Q: The target is a bacterial coproporphyrinogen III oxidase: MKIKIRKELFLAIYNNEHFSANDLKSFPLDSDEKEYLSDEYVEKKLKEMSFIGAVLSCGFDKHGDEMFSKGFMFNHIDWEVVDYDNYSEDSNYLSLKRESLLTILQDKQSALSESYSLHKRAWKHFNQLCAQHSELRPCLDQYISEHDNCRLDIKAEMLAVENAITFYKNIKQPVENGS

The starting design is a 70-residue minibinder: SSNLSKEQQVLLFAGIHRIVYRAISKMDKESLKQKVKDFLKDIGINVSDDLIDQLFDIAYELVKKAREEA

Computed backbone of the complex, before any changes:
């Protein structure tokens, strides 16, 4: 079963590295007639996509709006791109393209590990500069905070992926939906 | 009732794990479990409470252990 998404929302996420909910709400739907995604639709879809790892929360912009980035699962979900999406009829089930989920998770674990190491090194180097030259701290505090926050967000996702791989390997039978 | 595939259970587990990680320090275990159930209903994921309980308990203990080891 495919997961439905409005064409305009899909393209807005597909084409952008970073975006806010307000960016998505302000995106015009066509050139001849101005139509915008509703606040309720955007907010609900961002909740769904965040749950399944299709987007990741990554801080706030200068206006205080929550920022998101495209998550690694975005390219692995079996999207049904539609011209109209009645959000009350959204799919109940997770769906993947025909790929091995274990391979997807292991590739993601490798990518997250590399990104974590990069931000950890940057954070360490800025802290070393501040330790050597305390007068630089006002200039560098923002960069230290940004790399620390990125590092911590990546660590959270690394833990989720690691535990999901372990869960996958240890699961022997489908778990029953009891009544 | 229907069975979820192994892949569906893993994706559901990972999603629950993300919620638990972000909220474990903010509320008690039973409140967090109810928040997960309410969230899944809100986004239209219809699975049994027994399955949610099982996946939540596993994710909760793993996140709790990871924070204690930090």
């Amino acid at each position: 079963m495919k997961i439905k998404i409005r064409k305009e929302l899909f393209l807005a996420i597909y084409n952008n590295e970073h975006f806010s909910a307000n960016d998505l709400k302000s995106f015009p739907l066509d050139s001849d007639e101005k139509e915008y995604l509703s606040d309720e639709y955007v907010e609900k879809k961002l909740k769904e996509m965040s749950f399944i790892g299709a987007v990741l929360s990554c801080g706030f912009d200068k206006h205080g709006d929550e920022m998101f980035s495209k998550g690694f699962m975005f390219n692995h979900i079996d999207w049904e791109v539609v011209d109209y999406d009645n959000y009350s009829e959204d799919s109940n089930y997770l769906s993947l393209k025909r790929e091995s989920l274990l391979t997807i998770l292991q590739d993601k674990q490798s990518a997250l590990s590399e990104s974590y190491s990069l931000h950890k090194r940057a954070w360490k180097h800025f802290n070393q500069l501040c330790a050597q030259h305390s007068e630089l701290r006002p200039c560098l505090d923002q960069y230290i905070s940004e790399h620390d926050n990125c590092r911590l967000d990546i660590k959270a996702e690394m833990l989720a992926v690691e535990n999901a791989i372990t869960f996958y390997k240890n699961i022997k039978q489908p778990v029953e939906n009891g009544s | 009732s229907s069975n979820l595939s192994k892949e569906q259970q893993v994706l559901l587990f990972a999603g629950i794990h993300r919620i638990v990680y972000r909220a474990i320090s903010k509320m008690d275990k039973e409140s967090l479990k109810q928040k997960v159930k309410d969230f899944l209903k809100d986004i239209g994921i219809n699975v049994s409470d027994d399955l949610i309980d099982q996946l939540f308990d596993i994710a909760y203990e793993l996140v709790k252990k990871a924070r204690e080891e930090a």

How does it sit on the target?

A: Binder helix 1 lies along the target helix running from Ala156 to Tyr168, with helix 3 alongside. Binder helix 2 and the following loop gather around target Phe51. Every structure and outcome here is computed, not measured. Each candidate is compared with the parent sequence, meaning the best design so far.

Q: Is the candidate with L12D and F13Q worse at binding than the parent sequence?

A: Yes, it is predicted to be far worse. In helix 1, binder Leu12 rests on target Phe51, and binder Phe13 on target Asn163, Ala164 and Phe167. Polar replacements probably suit these largely nonpolar surfaces poorly, but the candidate cannot be placed reliably, so its contacts are unknown.

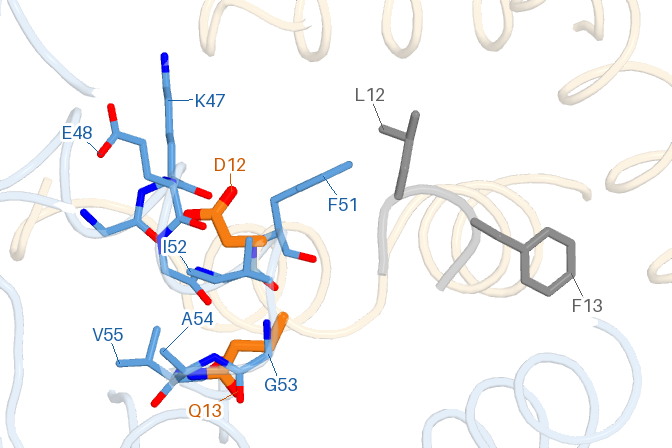
L12D and F13Q are overlaid on the parent's pose near target Phe51, with old side chains gray, new ones orange and target residues blue. Dashes in these pictures mark polar contacts in a single prediction; only those that persist from model to model count as bonds in the text.

Q: I only have budget for improvements. Does Q9W qualify?

A: It doesn't; predicted binding goes down. Binder Gln9 in helix 1 touches target Ile171, while tryptophan also reaches target Phe167 and Pro174. The wider contact doesn't explain the loss.

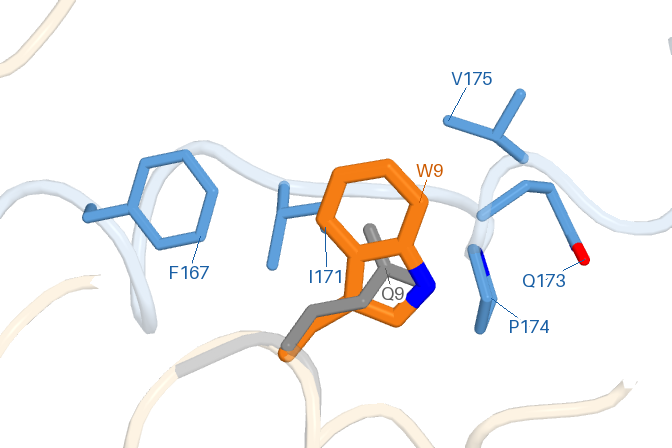
Q9W is shown beside target Phe167, Ile171 and Pro174.

Q: Would ordering Q9N with R18I give me a better binder?

A: No, a worse one is predicted. In helix 1, the shorter binder Asn9 only grazes target Phe167 and Ile171. Binder Arg18 forms a salt bridge with target Glu157 and a hydrogen bond to the backbone of target Phe51; isoleucine trades both for contact with target Ala160. That may be the cost, though the edits come together and the pose also shifts.

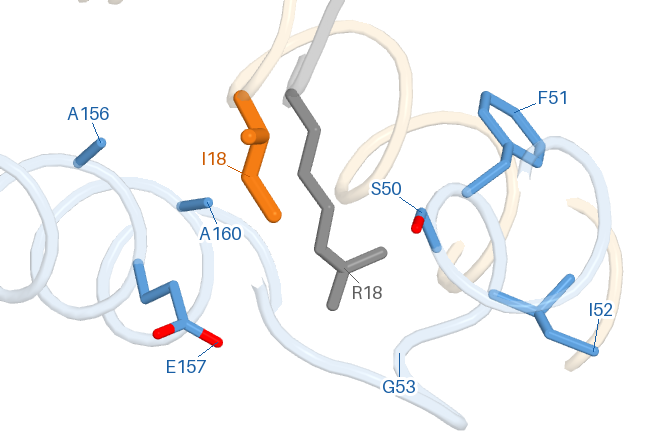
R18I is shown with target Phe51, Glu157 and Ala160.

Q: How does I45W alter the interaction?

A: The modelled interaction is enhanced. Binder Ile45, in the loop after helix 2, touches only target Phe51. Tryptophan spreads across target Glu48, Phe51 and Ile52 and hydrogen-bonds to that glutamate. A broad ring with an NH donor seems to suit this nonpolar patch with its acidic edge. I45W joins the parent sequence.

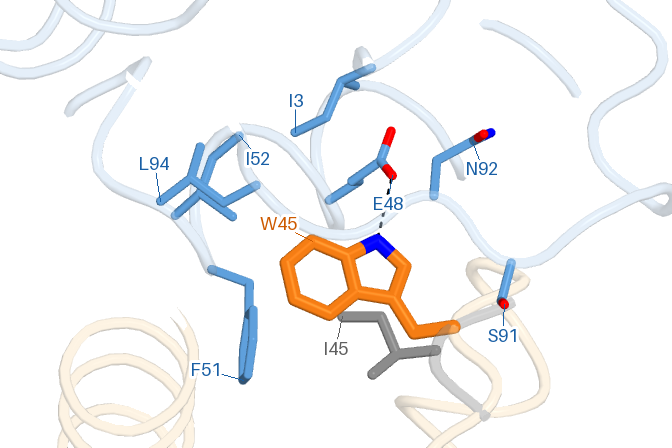
I45W is shown with target Glu48, Phe51 and Ile52.

Q: What do Q8G and L55F do to the strength of the complex?

A: They are predicted to weaken it. Binder Gln8 in helix 1 brushes target Tyr93 and Leu94, and glycine brushes only the latter. Binder position 55 in helix 3 meets target Phe167 either way. Glycine may destabilize its helix, or the bulkier ring may fit less well; the contacts don't settle it.

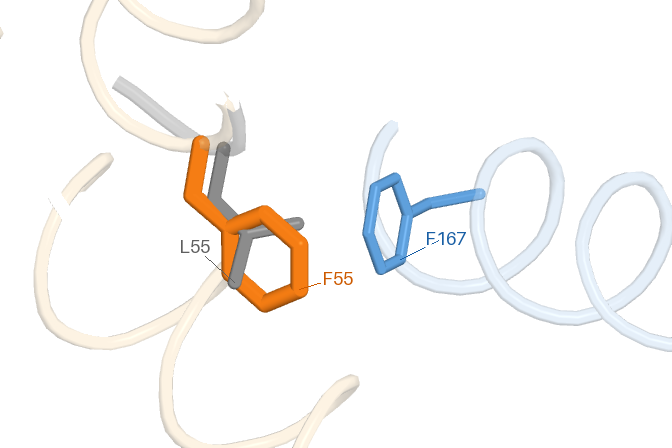
L55F is shown beside target Phe167.

Q: Is the candidate with S2K and A14L a worse binder than the parent sequence?

A: No, it is predicted to be better. In the binder's opening loop, Lys2 lies against target Tyr93, which serine hardly reaches. In helix 1, binder Ala14 skims target Ala160 and Ala164, whereas leucine settles against both and target Val161, plausibly filling a hydrophobic gap. Binder Gln8 also gains a hydrogen bond to the backbone of target Leu94. Both edits carry forward.

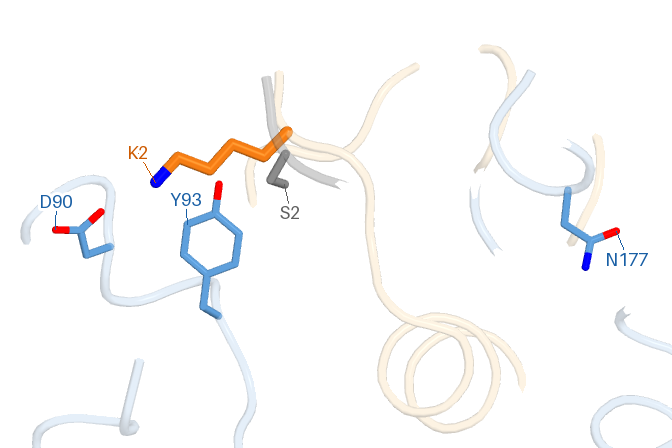
S2K is shown near target Asp90, Tyr93 and Asn177.

Q: Does L14S with L62P earn a place in my budget?

A: It doesn't; computed binding falls. Binder Ser14 gives up leucine's nonpolar contacts, keeping only a faint touch on target Ala164. In helix 3, binder Leu62 leans on target Asn163, which proline scarcely reaches. Lost packing and proline's tendency to disrupt helices could both contribute.

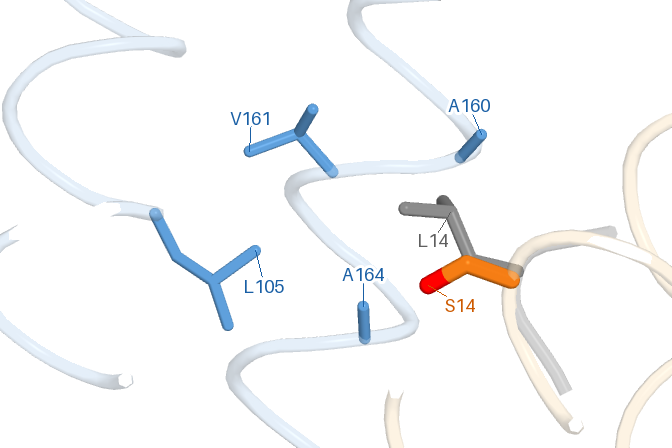
L14S is shown with target Ala160, Val161 and Ala164.

Q: Would L40A with L62W give me a better binder than I have now?

A: No, the prediction is a worse binder. Shortening binder Leu40 in helix 2 removes its contact with target Phe51. Binder Trp62 keeps target Asn163 and adds target Thr166 and Phe167, while binder Gln8 loses its hydrogen bond. Uncovering part of the target's Phe51 may outweigh any gain, but neither edit is tested alone.

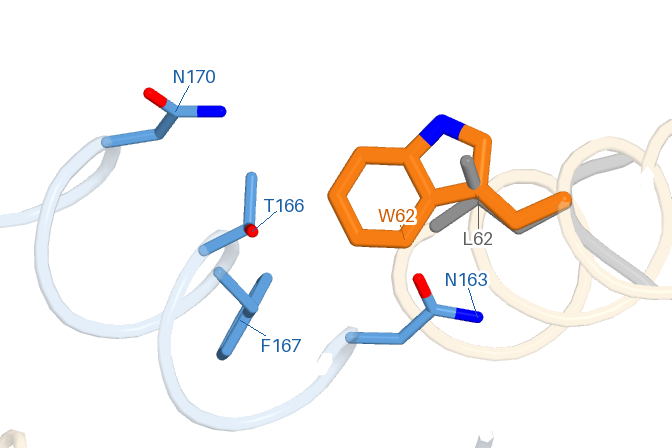
L62W is shown with target Asn163, Thr166 and Phe167.

Q: State how reverting with K2S alters the interaction.

A: It leaves the predicted interaction essentially unaltered, although binder Ser2 loses lysine's hold on target Tyr93. This suggests that A14L supplies most of the earlier paired gain. The parent sequence retains Lys2.

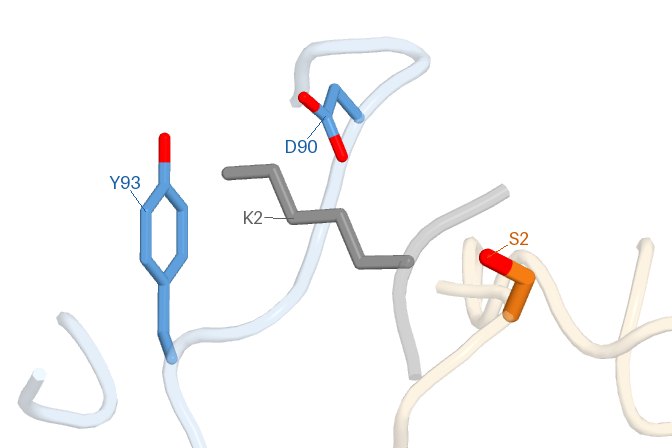
K2S is shown near target Asp90 and Tyr93.

Q: What do H17M and A66N do to the strength of the complex?

A: They weaken it greatly in the prediction. Binder His17 in helix 1 contacts target Leu159, Ala160 and Asn163, hydrogen-bonding to the last. Methionine keeps only the first two. Binder position 66 in helix 3 touches target Leu159 before and after, but now offers it a polar amide. The missing histidine bond is a plausible cause, though A66N may contribute, and binder Gln8 loses its hydrogen bond too.

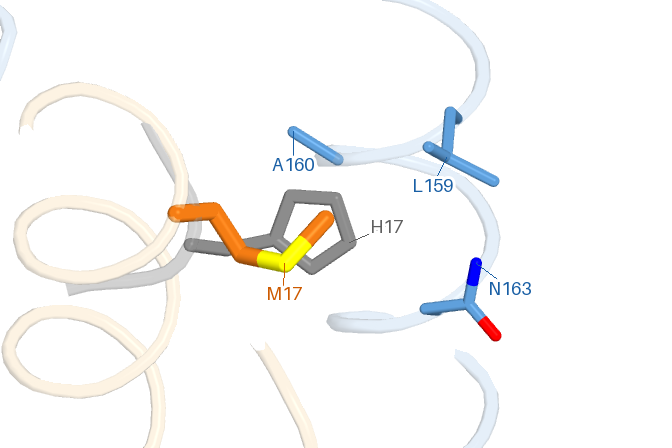
H17M is shown with target Leu159, Ala160 and Asn163.

Q: Is the candidate with E7N and F13I worse at binding?

A: Yes, it is predicted to be worse. Binder position 7 in helix 1 stays against target Leu101. Binder Ile13 keeps target Phe167 but loses the aromatic ring's reach to target Asn163 and Ala164, and binder His17 no longer packs against that asparagine. A branched side chain probably covers this surface less well, though E7N may share the blame.

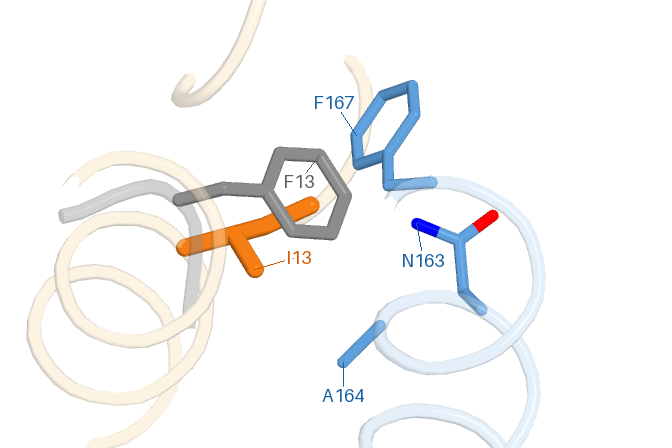
F13I is shown with target Asn163, Ala164 and Phe167.

Q: Does Y21V qualify as an improvement worth paying for?

A: It doesn't; predicted binding is flat. Binder Tyr21 in helix 1 touches target Ala156 and Leu159, and valine keeps only the alanine. The ring's extra reach appears dispensable, but the parent sequence stays as it is.

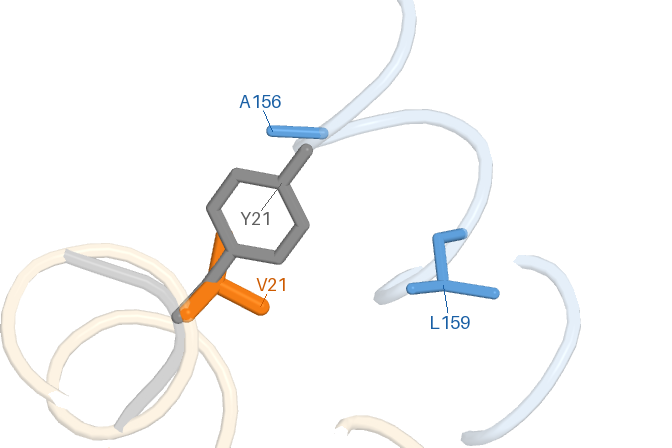
Y21V is shown beside target Ala156 and Leu159.

Q: Would ordering K6R get me a better binder?

A: No, an equivalent one is expected. At binder position 6 in helix 1, both long, positive side chains lie against target Tyr168 and Ile171 and hydrogen-bond to the tyrosine's backbone. Lys6 stays in the binder.

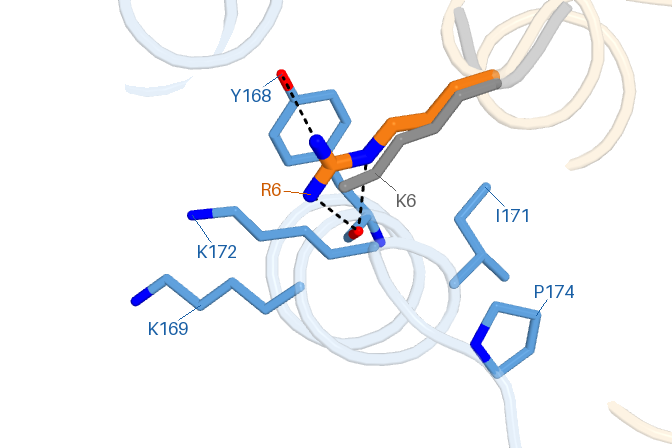
K6R is shown with target Tyr168 and Ile171.

Q: How do Q8F and L11I alter the interaction?

A: The computed interaction is enhanced. In helix 1, binder Phe8 exchanges glutamine's hydrogen bond for packing against target Asn92 and Tyr93. Binder Ile11 keeps target Leu94 and trades target Leu96 and Leu101 for Ile52, while binder Glu7 picks up target Leu96. The pair may fit this target loop more snugly, though neither edit can be credited alone. Both enter the parent sequence.

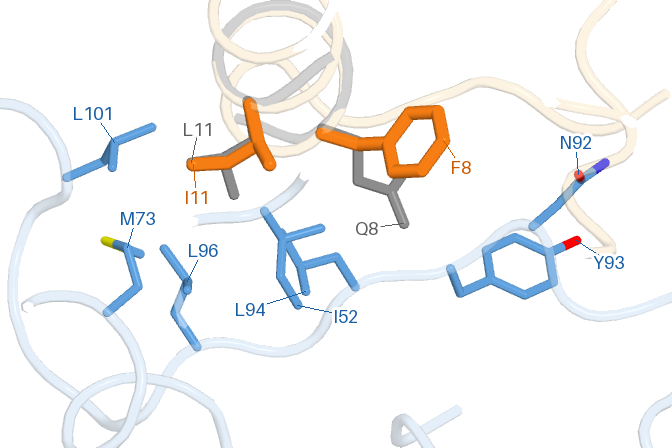
Q8F and L11I are shown with target Ile52, Asn92, Tyr93 and Leu94.

Q: What does I43Y do to the strength of the complex?

A: It is predicted to weaken it sharply. Binder Ile43 in helix 2 sits against target Lys47 and Glu48. Tyrosine keeps both, hydrogen-bonds to their backbones and reaches target Phe51. However, binder Asp42 loses its salt bridge to target Lys47, and binder Trp45 its packing against target Glu48. The larger ring seems to make contacts at its neighbours' expense.

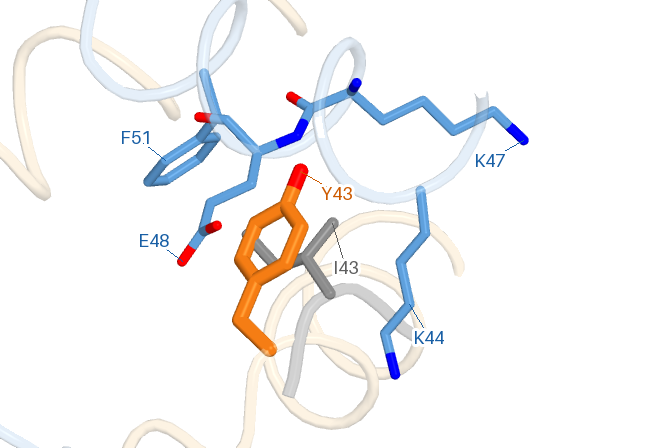
I43Y is shown with target Lys47, Glu48 and Phe51.

Q: Does the candidate with H17S and Y21F bind worse than the parent sequence?

A: Yes, by prediction it does. Binder Ser17 touches only target Ala160, losing target Leu159 and the hydrogen bond to target Asn163. Binder Phe21 preserves tyrosine's contacts with target Ala156 and Leu159. Since even valine is tolerated there, losing histidine is the likelier cause.

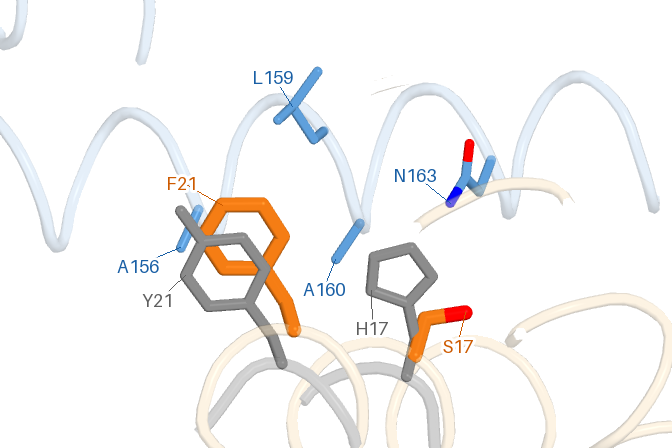
H17S and Y21F are shown with target Ala156, Leu159, Ala160 and Asn163.

Q: Which design comes out best overall?

A: The one carrying S2K, Q8F, L11I, A14L and I45W, which has a confidently modelled interface and is predicted to bind far better than the start: SKNLSKEFQVILFLGIHRIVYRAISKMDKESLKQKVKDFLKDIGWNVSDDLIDQLFDIAYELVKKAREEA

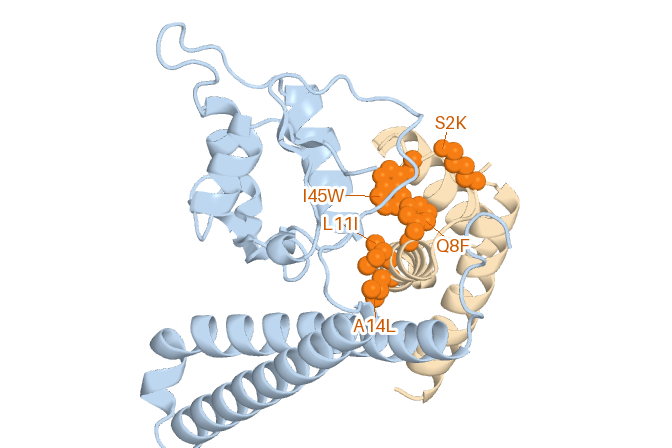
The whole final complex shows the target in pale blue and the binder in pale orange, with side chains that differ from the start as orange spheres.

Q: What does this target want from a binder?

A: The predictions favor close nonpolar packing from binder helix 1: leucine at 14 against target Ala160, Val161 and Ala164, phenylalanine at 13 by target Phe167, and the binder pair Phe8 and Ile11 along the target loop around Tyr93. They also favor surrounding target Phe51, with binder Trp45 joining Leu12 and Leu40. Binder His17 and Arg18 appear to supply polar anchors to target Asn163 and Glu157, respectively. Support is most direct for binder Trp45 and Leu14, since the rest depends on paired edits. Binder positions 2, 6 and 21 tolerate the replacements tried.

The predictions argue against small or polar residues in the nonpolar patches, and probably against glycine or proline within helices. They also disfavor tryptophan at binder position 9 and tyrosine at 43, where a larger side chain touches more of the target yet lowers predicted binding.